A binder to this site on thioredoxin has to satisfy several kinds of chemistry at once. Strands, helices and loops place hydrophobic side chains next to amides, charged groups and exposed backbone. Covering a greasy surface releases water favorably, but burying a polar group has a cost unless it finds a new partner.

The target sequence is: MAVVELNKESFQKTVTGSDFVIVDFWAPWCGPCRSFAPTYEKVSDDHPNIIFAKVNTEEEREIAQYFQIRSIPTLMIFRENVIIFNQPGALPEGSFRELVQKAGELDMVEVHKQIKEENNST

The starting binder is an antibody Fv: VH: QVQLVQSGAEVKKPGASVKVSCKAFGYIFDLYAIHWVRQAPGQGLEWVGWIQPMNGDTRYAQKFQGRVTMTRDTSISTAYMELSRLRSDDTAVYYCARPLNPIQIFVLAYWGQGTMVTVSS VL: DIQMTQSPSSVSASVGDRVTIACQASQSVGSFLNWYQQRPGKAPQLLIYKASNLQSGVPSRFSGSGSGTDFTLTINSLQPEDFATYYCQQTYSYPSTFGGGTKLEIK

Co-folded model of the target and the binder:
């Protein structure tokens, strides 16, 4: 599956329109980002039901600022509009595949319940 | 609600290893990194590293690279930090901490009570 | 690594006083600076994140300001429970680093 480039106009629609979105925050000048890109695309080919997206932080500064991206690459995973993973750094293929599997196995009913409880505890 | 409970104080000799545990309560353990921060007696705070419980990935401050290992057991919501080849200057209180929210991953809002590790001959 | 310098290293003050504590970064950290309070024998507690945002449950007498390299924590009308050590922390770049602390003592 092709990796989807996101911009200011498409980001929110993509993230809200799918229950499983992965975002690679990157920049053209970033050596580690370029080294990770083949791995990111290879894993995307095995998961046609997951949106693998990328955001060029040099061109999408408002998105990068909103998510407080200060180190690239950064991987962020959205499940059902919830950020369930946010980590600076690239991952080896095996670790990235394990992450994708664990993210898919997450009990989203419990996640939504916990978020609702945290919002109500103030 | 959110609570981090650490293992008890340890006394070790130089050259030994220590493993400190941090058990999480009141939230879904897999969703948040666990940071480790230490404080030598009468000194300030020093970031040691973090672990992402969902996949076990870690990152360590360069100073500790090669001597620290962070692990977790998601089935019991527990993170571990092991520090090897202990020296007297590793004597410190070791804290685990959790981020405030998924975006502000270095804002340490919830702290364990600390584990004193004393290294003496 | 970004060096964080706090001043003063200690300050004596009385209940009811206004105290300011400074934190300086060796290079710009934008607004990515947090403040922690640590009472003797206790773990640190988050007071302020992103330079000026008060954590839930923290009294309004605490405030933070600054950006770039120079930051200030202000405590208005000191209370007995405010006598503690205060640490700043930059979260702009890896590794995250802390200031050396400012001990606030009763005069």
């Amino acid at each position: 599956m092709a990796v989807v480039e996101l911009n200011k106009e498409s980001f929110q629609k993509t993230v809200t329109g799918s229950d499983f979105v992965i975002v690679d925050f990157w920049a053209p000048w970033c050596g580690p980002c370029r080294s990770f890109a083949p791995t990111y695309e290879k894993v995307s080919d095995d998961h046609p039901n997951i949106i693998f997206a990328k955001v060029n932080t040099e061109e999408e500064r408002e998105i990068a600022q909103y998510f407080q991206i200060r180190s690239i690459p950064t991987l962020m995973i959205f499940r059902e509009n919830v950020i369930i993973f946010n980590q600076p750094g690239a991952l080896p293929e095996g670790s990235f595949r394990e992450l994708v599997q664990k993210a898919g196995e997450l009990d989203m009913v419990e996640v939504h319940k916990q978020i609702k409880e945290e919002n109500n505890s103030t | 609600q959110v609570q981090l409970v650490q293992s008890g104080a340890e006394v070790k000799k130089p050259g030994a290893s220590v493993k400190v545990s941090c058990k999480a309560f009141g939230y879904i353990f897999d969703l948040y990194a666990i940071h480790w921060v230490r404080q030598a007696p009468g000194q300030g705070l020093e970031w040691v590293g973090w672990i992402q419980p969902m996949n076990g990935d870690t990152r360590y401050a360069q100073k500790f690279q090669g001597r620290v290992t962070m692990t977790r057991d998601t089935s019991i919501s527990t993170a571990y930090m092991e520090l090897s080849r202990l020296r007297s200057d590793d004597t410190a209180v070791y804290y685990c901490a959790r981020p405030l929210n998924p975006i502000q991953i270095f804002v340490l809002a919830y702290w364990g009570q600390g584990t004193m590790v004393t290294v003496s001959s | 690594d970004i060096q964080m310098t706090q001043s003063p290293s200690s300050v004596s003050a009385s209940v009811g006083d206004r105290v300011t504590i400074a934190c300086q970064a060796s290079q710009s950290v934008g607004s990515f600076l947090n403040w922690y309070q640590q009472r003797p024998g206790k773990a640190p507690q988050l007071l302020i994140y992103k330079a000026s945002n008060l954590q839930s449950g923290v009294p309004s007498r605490f405030s933070g300001s600054g950006s770039g390299t120079d930051f200030t924590l202000t405590i208005n009308s000191l209370q007995p429970e405010d006598f503690a050590t205060y640490y700043c922390q930059q979260t702009y770049s890896y590794p995250s680093t802390f200031g050396g602390g400012t001990k606030l003592e009763i005069k």

Heavy and light chain residues carry the prefixes H: and L:, and target residues have no prefix. Numbering runs sequentially along each chain instead of following an antibody scheme. Each design makes one change to the parent sequence, meaning the best design so far, and is compared with it. All structures and binding effects here are computed, not measured, and may be mistaken.

What does H:Q104->T in CDR-H3 do to the design?

Predicted binding is reduced, so glutamine stays. H:Q104 only grazes Q68 in a target loop, and threonine cannot be placed reliably in the model. So light a contact hardly explains the loss, although a shorter side chain that branches near the backbone may suit this CDR less well.

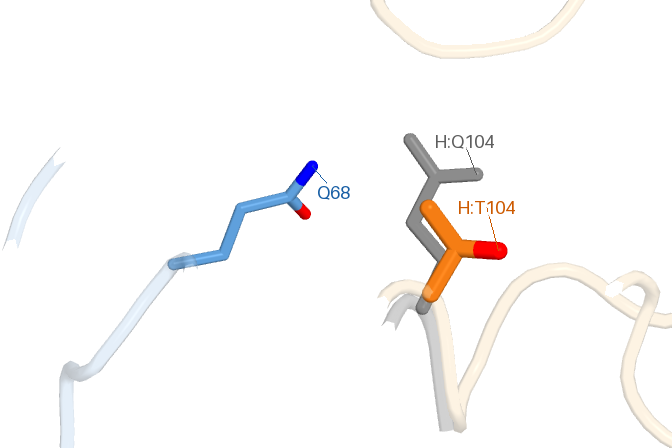
H:Q104->T is shown beside Q68, with the old side chain in gray, the new one in orange and the target in blue. These views use one predicted model apiece and draw its polar contacts as dashes; only those that persist from model to model count as bonds in the text.

How does the neighboring change H:I105->P fare?

It ranks far worse and is dropped. Isoleucine rests against the strand residue N86, whereas the position of proline is uncertain. Proline restricts backbone angles and has no amide hydrogen, so it may distort CDR-H3 as well as removing a useful side chain.

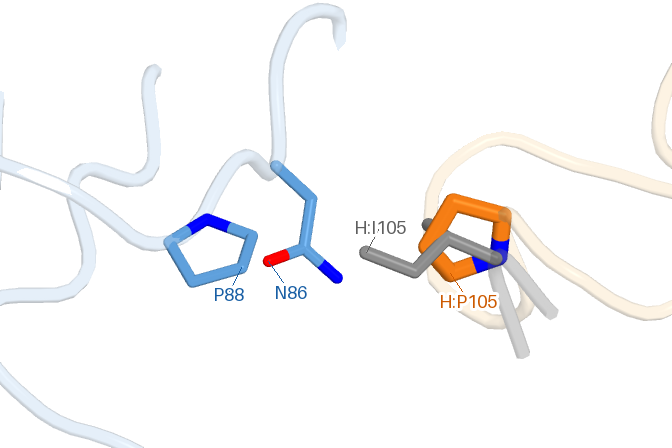
H:I105->P is shown with target residues N86 and P88.

What follows from H:P102->N in the same loop?

Predicted binding is greatly improved, and this design becomes the parent sequence. Proline lies against I83 and makes a hydrogen bond through its backbone to N86. Asparagine preserves both interactions and adds a hydrogen bond to the backbone of I83. Elsewhere, H:Y27 comes into contact with Q114. A side-chain amide is well suited to pairing with exposed strand backbone, which probably accounts for much of the gain.

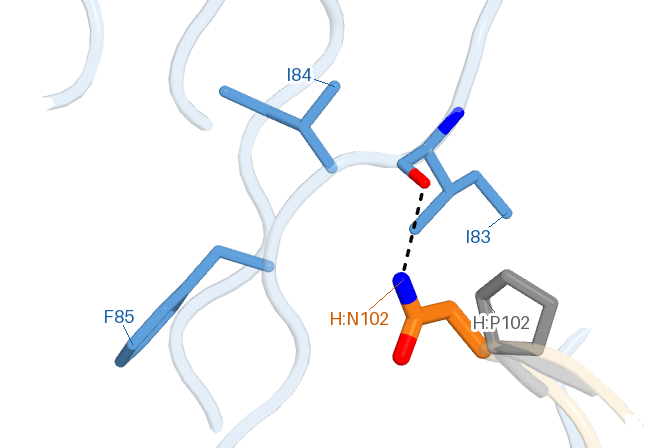
H:P102->N appears alongside I83, I84 and F85 of the target.

Does H:Y110->N, at the end of CDR-H3, alter the ranking?

The ranking hardly moves, and the parent sequence keeps tyrosine. Its ring just brushes E118 and T122, while asparagine has no lasting contact with the target. The ring apparently contributes little at this margin of the interface.

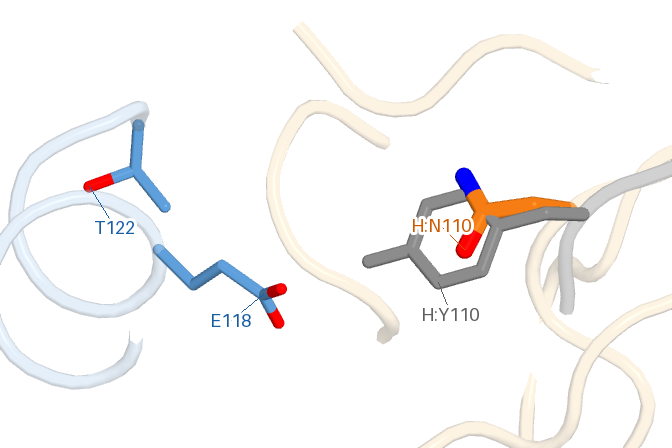
H:Y110->N is drawn with the target's E118 and T122.

What is the effect of L:Y92->R in CDR-L3?

Predicted binding is essentially unchanged, so the change is not kept. Tyrosine leans on R70, whereas arginine forms a hydrogen bond to that residue's backbone. Elsewhere, H:R72 ends up near K102, bringing like charges together. The new bond may be offset by the lost ring contact and this repulsion.

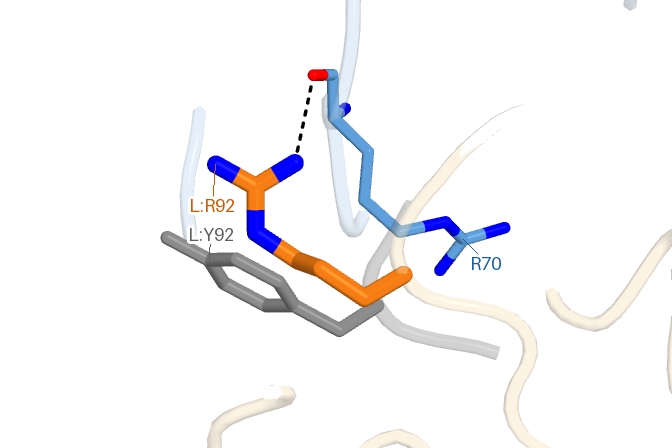
L:Y92->R is shown next to target residue R70.

How does L:S56->Q in CDR-L2 compare with the parent sequence?

The two rank about equally, and serine remains. Serine touches T122, while the longer glutamine touches both S121 and T122 and hydrogen-bonds to the S121 backbone. These residues form the very end of the target chain, where mobility and competition from water may make an extra bond worth little.

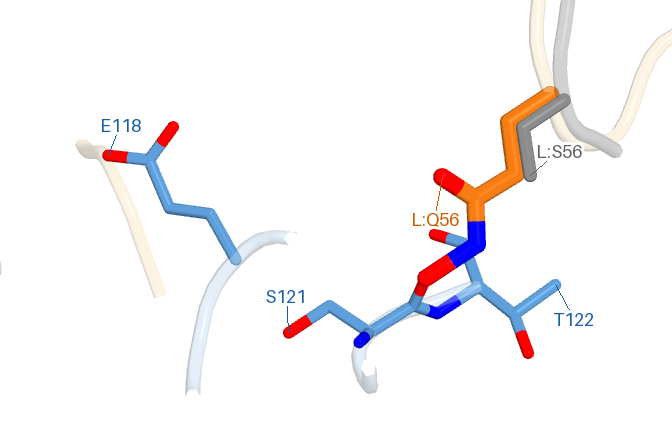
L:S56->Q appears with E118, S121 and T122 of the target.

What happens with H:I103->F in CDR-H3?

The predicted effect is neutral, and isoleucine is retained. It contacts F67, Q68 and I83; phenylalanine keeps F67 and I83 but exchanges Q68 for Y66. The design also loses the hydrogen bond from H:Q52 to the N86 backbone and the contact of H:Q104 with Q68. This patch seems to accept either hydrophobic side chain, with gains and losses roughly cancelling.

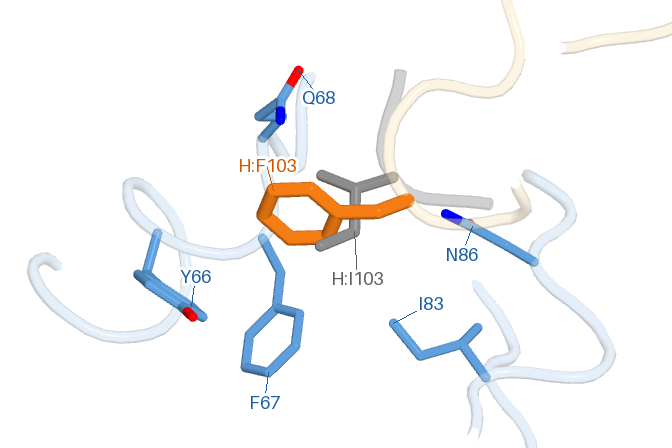
H:I103->F is shown among target residues Y66, F67, Q68, I83 and N86.

Where does H:M54->Y in CDR-H2 rank?

It falls far below the parent sequence and is set aside. Methionine lies against L99, K102 and A103 on a target helix, but the model gives tyrosine no dependable placement. A flexible, nonpolar chain can plausibly follow this surface in a way that a rigid ring with a polar tip cannot.

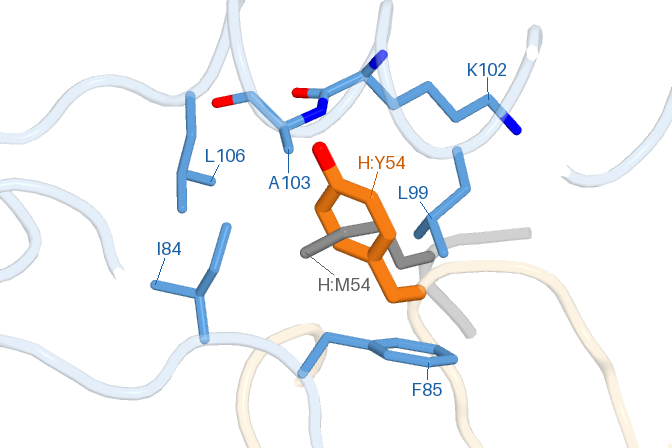
H:M54->Y is drawn with the target's I84, F85, L99, K102, A103 and L106.

What does H:A33->M in CDR-H1 do?

It is predicted to strengthen binding and joins H:P102->N in the parent sequence. Alanine makes no consistent contact, while methionine reaches just far enough to skim N86, Q87 and P88. In addition, H:M54 gains contact with F85 and a hydrogen bond from its backbone to K102, and H:N55 gains a hydrogen bond to Q87. The benefit may come partly from filling space and partly from settling CDR-H2 against the target.

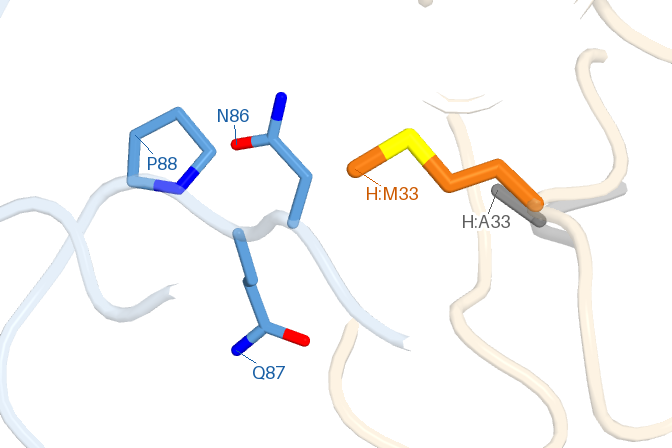
H:A33->M appears beside target residues N86, Q87 and P88.

How does the design respond to H:Q52->Y in CDR-H2?

Predicted binding is sharply reduced, so glutamine stays. Both side chains contact F85 and Q87 and hydrogen-bond to the N86 backbone. Tyrosine adds packing against N86 but lacks glutamine's hydrogen bond to Q87. That loss, perhaps with crowding by the ring, could contribute, though the contacts do not fully explain so large a drop.

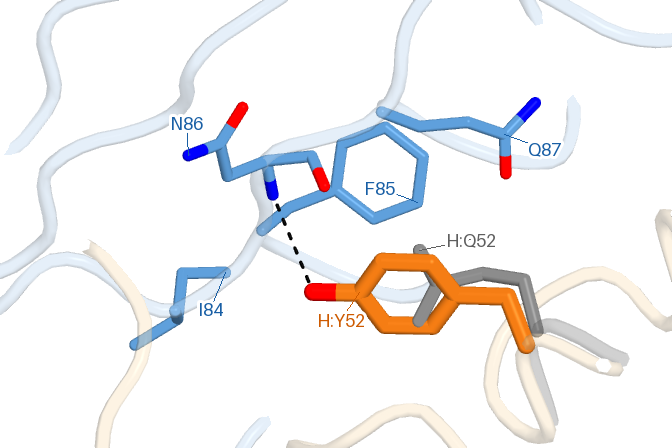
H:Q52->Y is shown with I84, F85, N86 and Q87 of the target.

What comes of L:T91->V in CDR-L3?

It makes no appreciable difference to predicted binding and is not carried forward. The backbone of threonine hydrogen-bonds to R70, whereas the similarly shaped valine has no persistent target contact. That bond therefore appears dispensable.

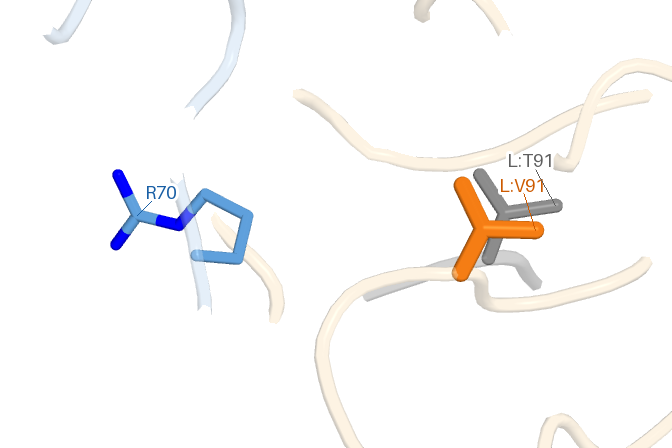
L:T91->V is drawn near the target's R70.

What is predicted for H:L31->Y in CDR-H1?

The predicted effect is strongly negative, and leucine is kept. It nestles among I84, L106 and V111, a hydrophobic cluster, while no trustworthy arrangement emerges for tyrosine. The likely difficulty is fitting a longer, hydroxyl-bearing ring into a space that suits a compact aliphatic group.

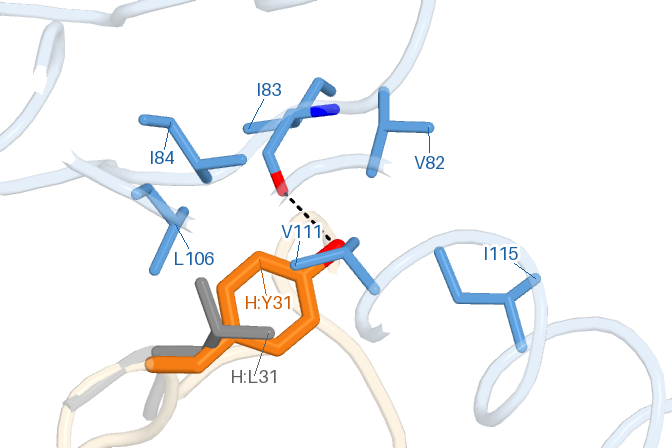
H:L31->Y appears among target residues including I84, L106, V111 and I115.

How does H:N55->I in CDR-H2 turn out?

This design ranks better and becomes the parent sequence. Asparagine touches F85 and hydrogen-bonds to Q87. Isoleucine gives up that bond but contacts L91, E98 and L99 along with F85. Elsewhere, L:Y92 gains contact with R70, H:M54 loses its F85 contact and its backbone bond to K102, and L:T91 loses its backbone bond to R70. Covering this largely hydrophobic patch seems to outweigh the lost hydrogen bonds.

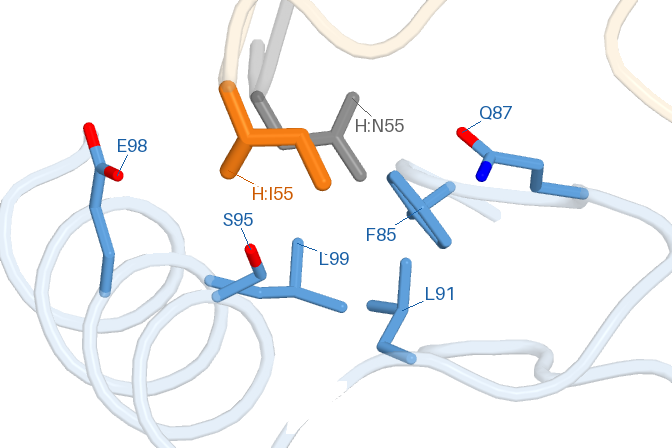
H:N55->I is shown with the target's F85, Q87, L91, S95, E98 and L99.

What effect does H:M54->W have, one position away?

It is predicted to weaken binding, so methionine remains. In this parent sequence, methionine contacts L99 and K102. Tryptophan also reaches I84, F85, A103 and L106, and its backbone hydrogen-bonds to K102. Farther off, H:V2 meets E118 and L:S56 bonds to T122. However, H:L31 loses contact with I84, and H:I55 with E98. As with tyrosine here, a rigid ring may fit poorly among its neighbors, so touching more of the target need not help.

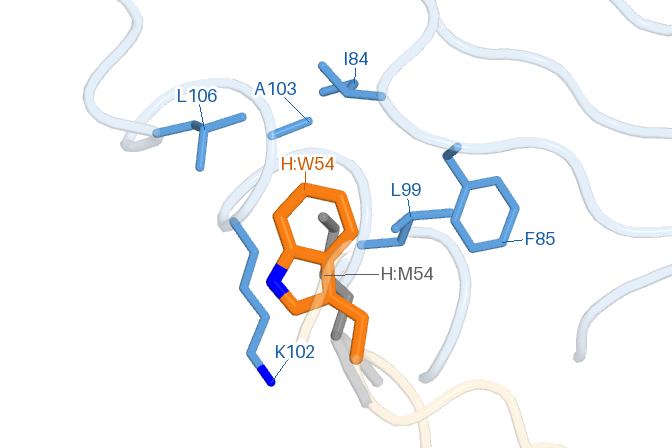
H:M54->W is drawn among target residues I84, F85, L99, K102, A103 and L106.

How does H:Y27->F in CDR-H1 rank?

It comes out about level with the parent sequence, which keeps tyrosine. Tyrosine sits against Q114, while phenylalanine makes only glancing contact with Q114 and E118, and H:I28 picks up contact with Q114. The hydroxyl seems unimportant, or else the neighboring residue compensates.

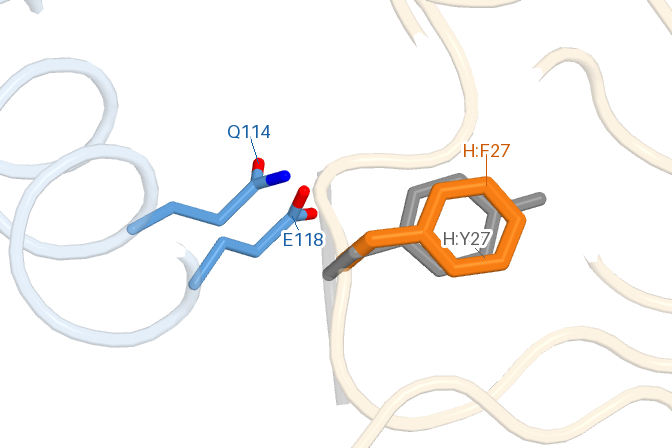
H:Y27->F appears with Q114 and E118 of the target.

The best design of the series is H:A33->M/H:N55->I/H:P102->N. It ranks far better than the start, and its interface is modelled with confidence. Its sequence is: VH: QVQLVQSGAEVKKPGASVKVSCKAFGYIFDLYMIHWVRQAPGQGLEWVGWIQPMIGDTRYAQKFQGRVTMTRDTSISTAYMELSRLRSDDTAVYYCARPLNNIQIFVLAYWGQGTMVTVSS VL: DIQMTQSPSSVSASVGDRVTIACQASQSVGSFLNWYQQRPGKAPQLLIYKASNLQSGVPSRFSGSGSGTDFTLTINSLQPEDFATYYCQQTYSYPSTFGGGTKLEIK

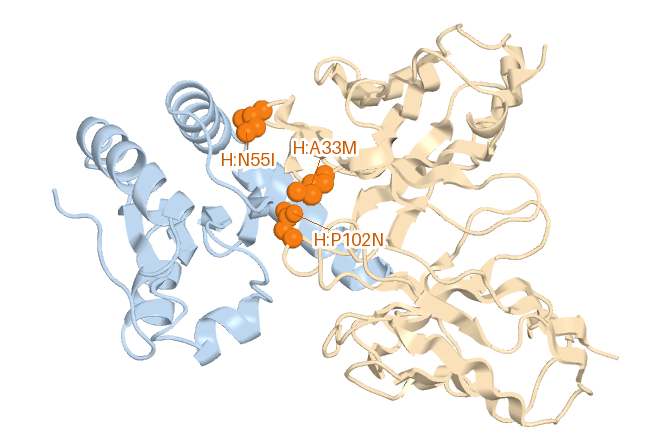
The whole final complex is shown with the target in pale blue, the binder in pale orange and the side chains that differ from the start as orange spheres.

What, then, does this target want from a binder? The predictions favor an interface carried mainly by the heavy chain, with polar groups along the strand from I83 to Q87 and aliphatic groups on the hydrophobic patches around it. Along the strand, they favor asparagine at H:102 to pair with the target backbone, glutamine at H:52, and methionine at H:33 to reach Q87. Around it, they favor leucine at H:31 against I84, L106 and V111, flexible methionine at H:54 against the helix, and isoleucine at H:55 against F85, L91 and L99. CDR-H3 fares better with H:Q104 and H:I105 intact, while H:103 accepts isoleucine or phenylalanine.

The predictions argue against tyrosine at H:31 or H:52, tyrosine or tryptophan at H:54, threonine at H:104 and proline at H:105. The changes tried near R70 and the target's C-terminal end leave predicted binding about the same, so the fit along the strand and its neighboring hydrophobic patches deserves attention first.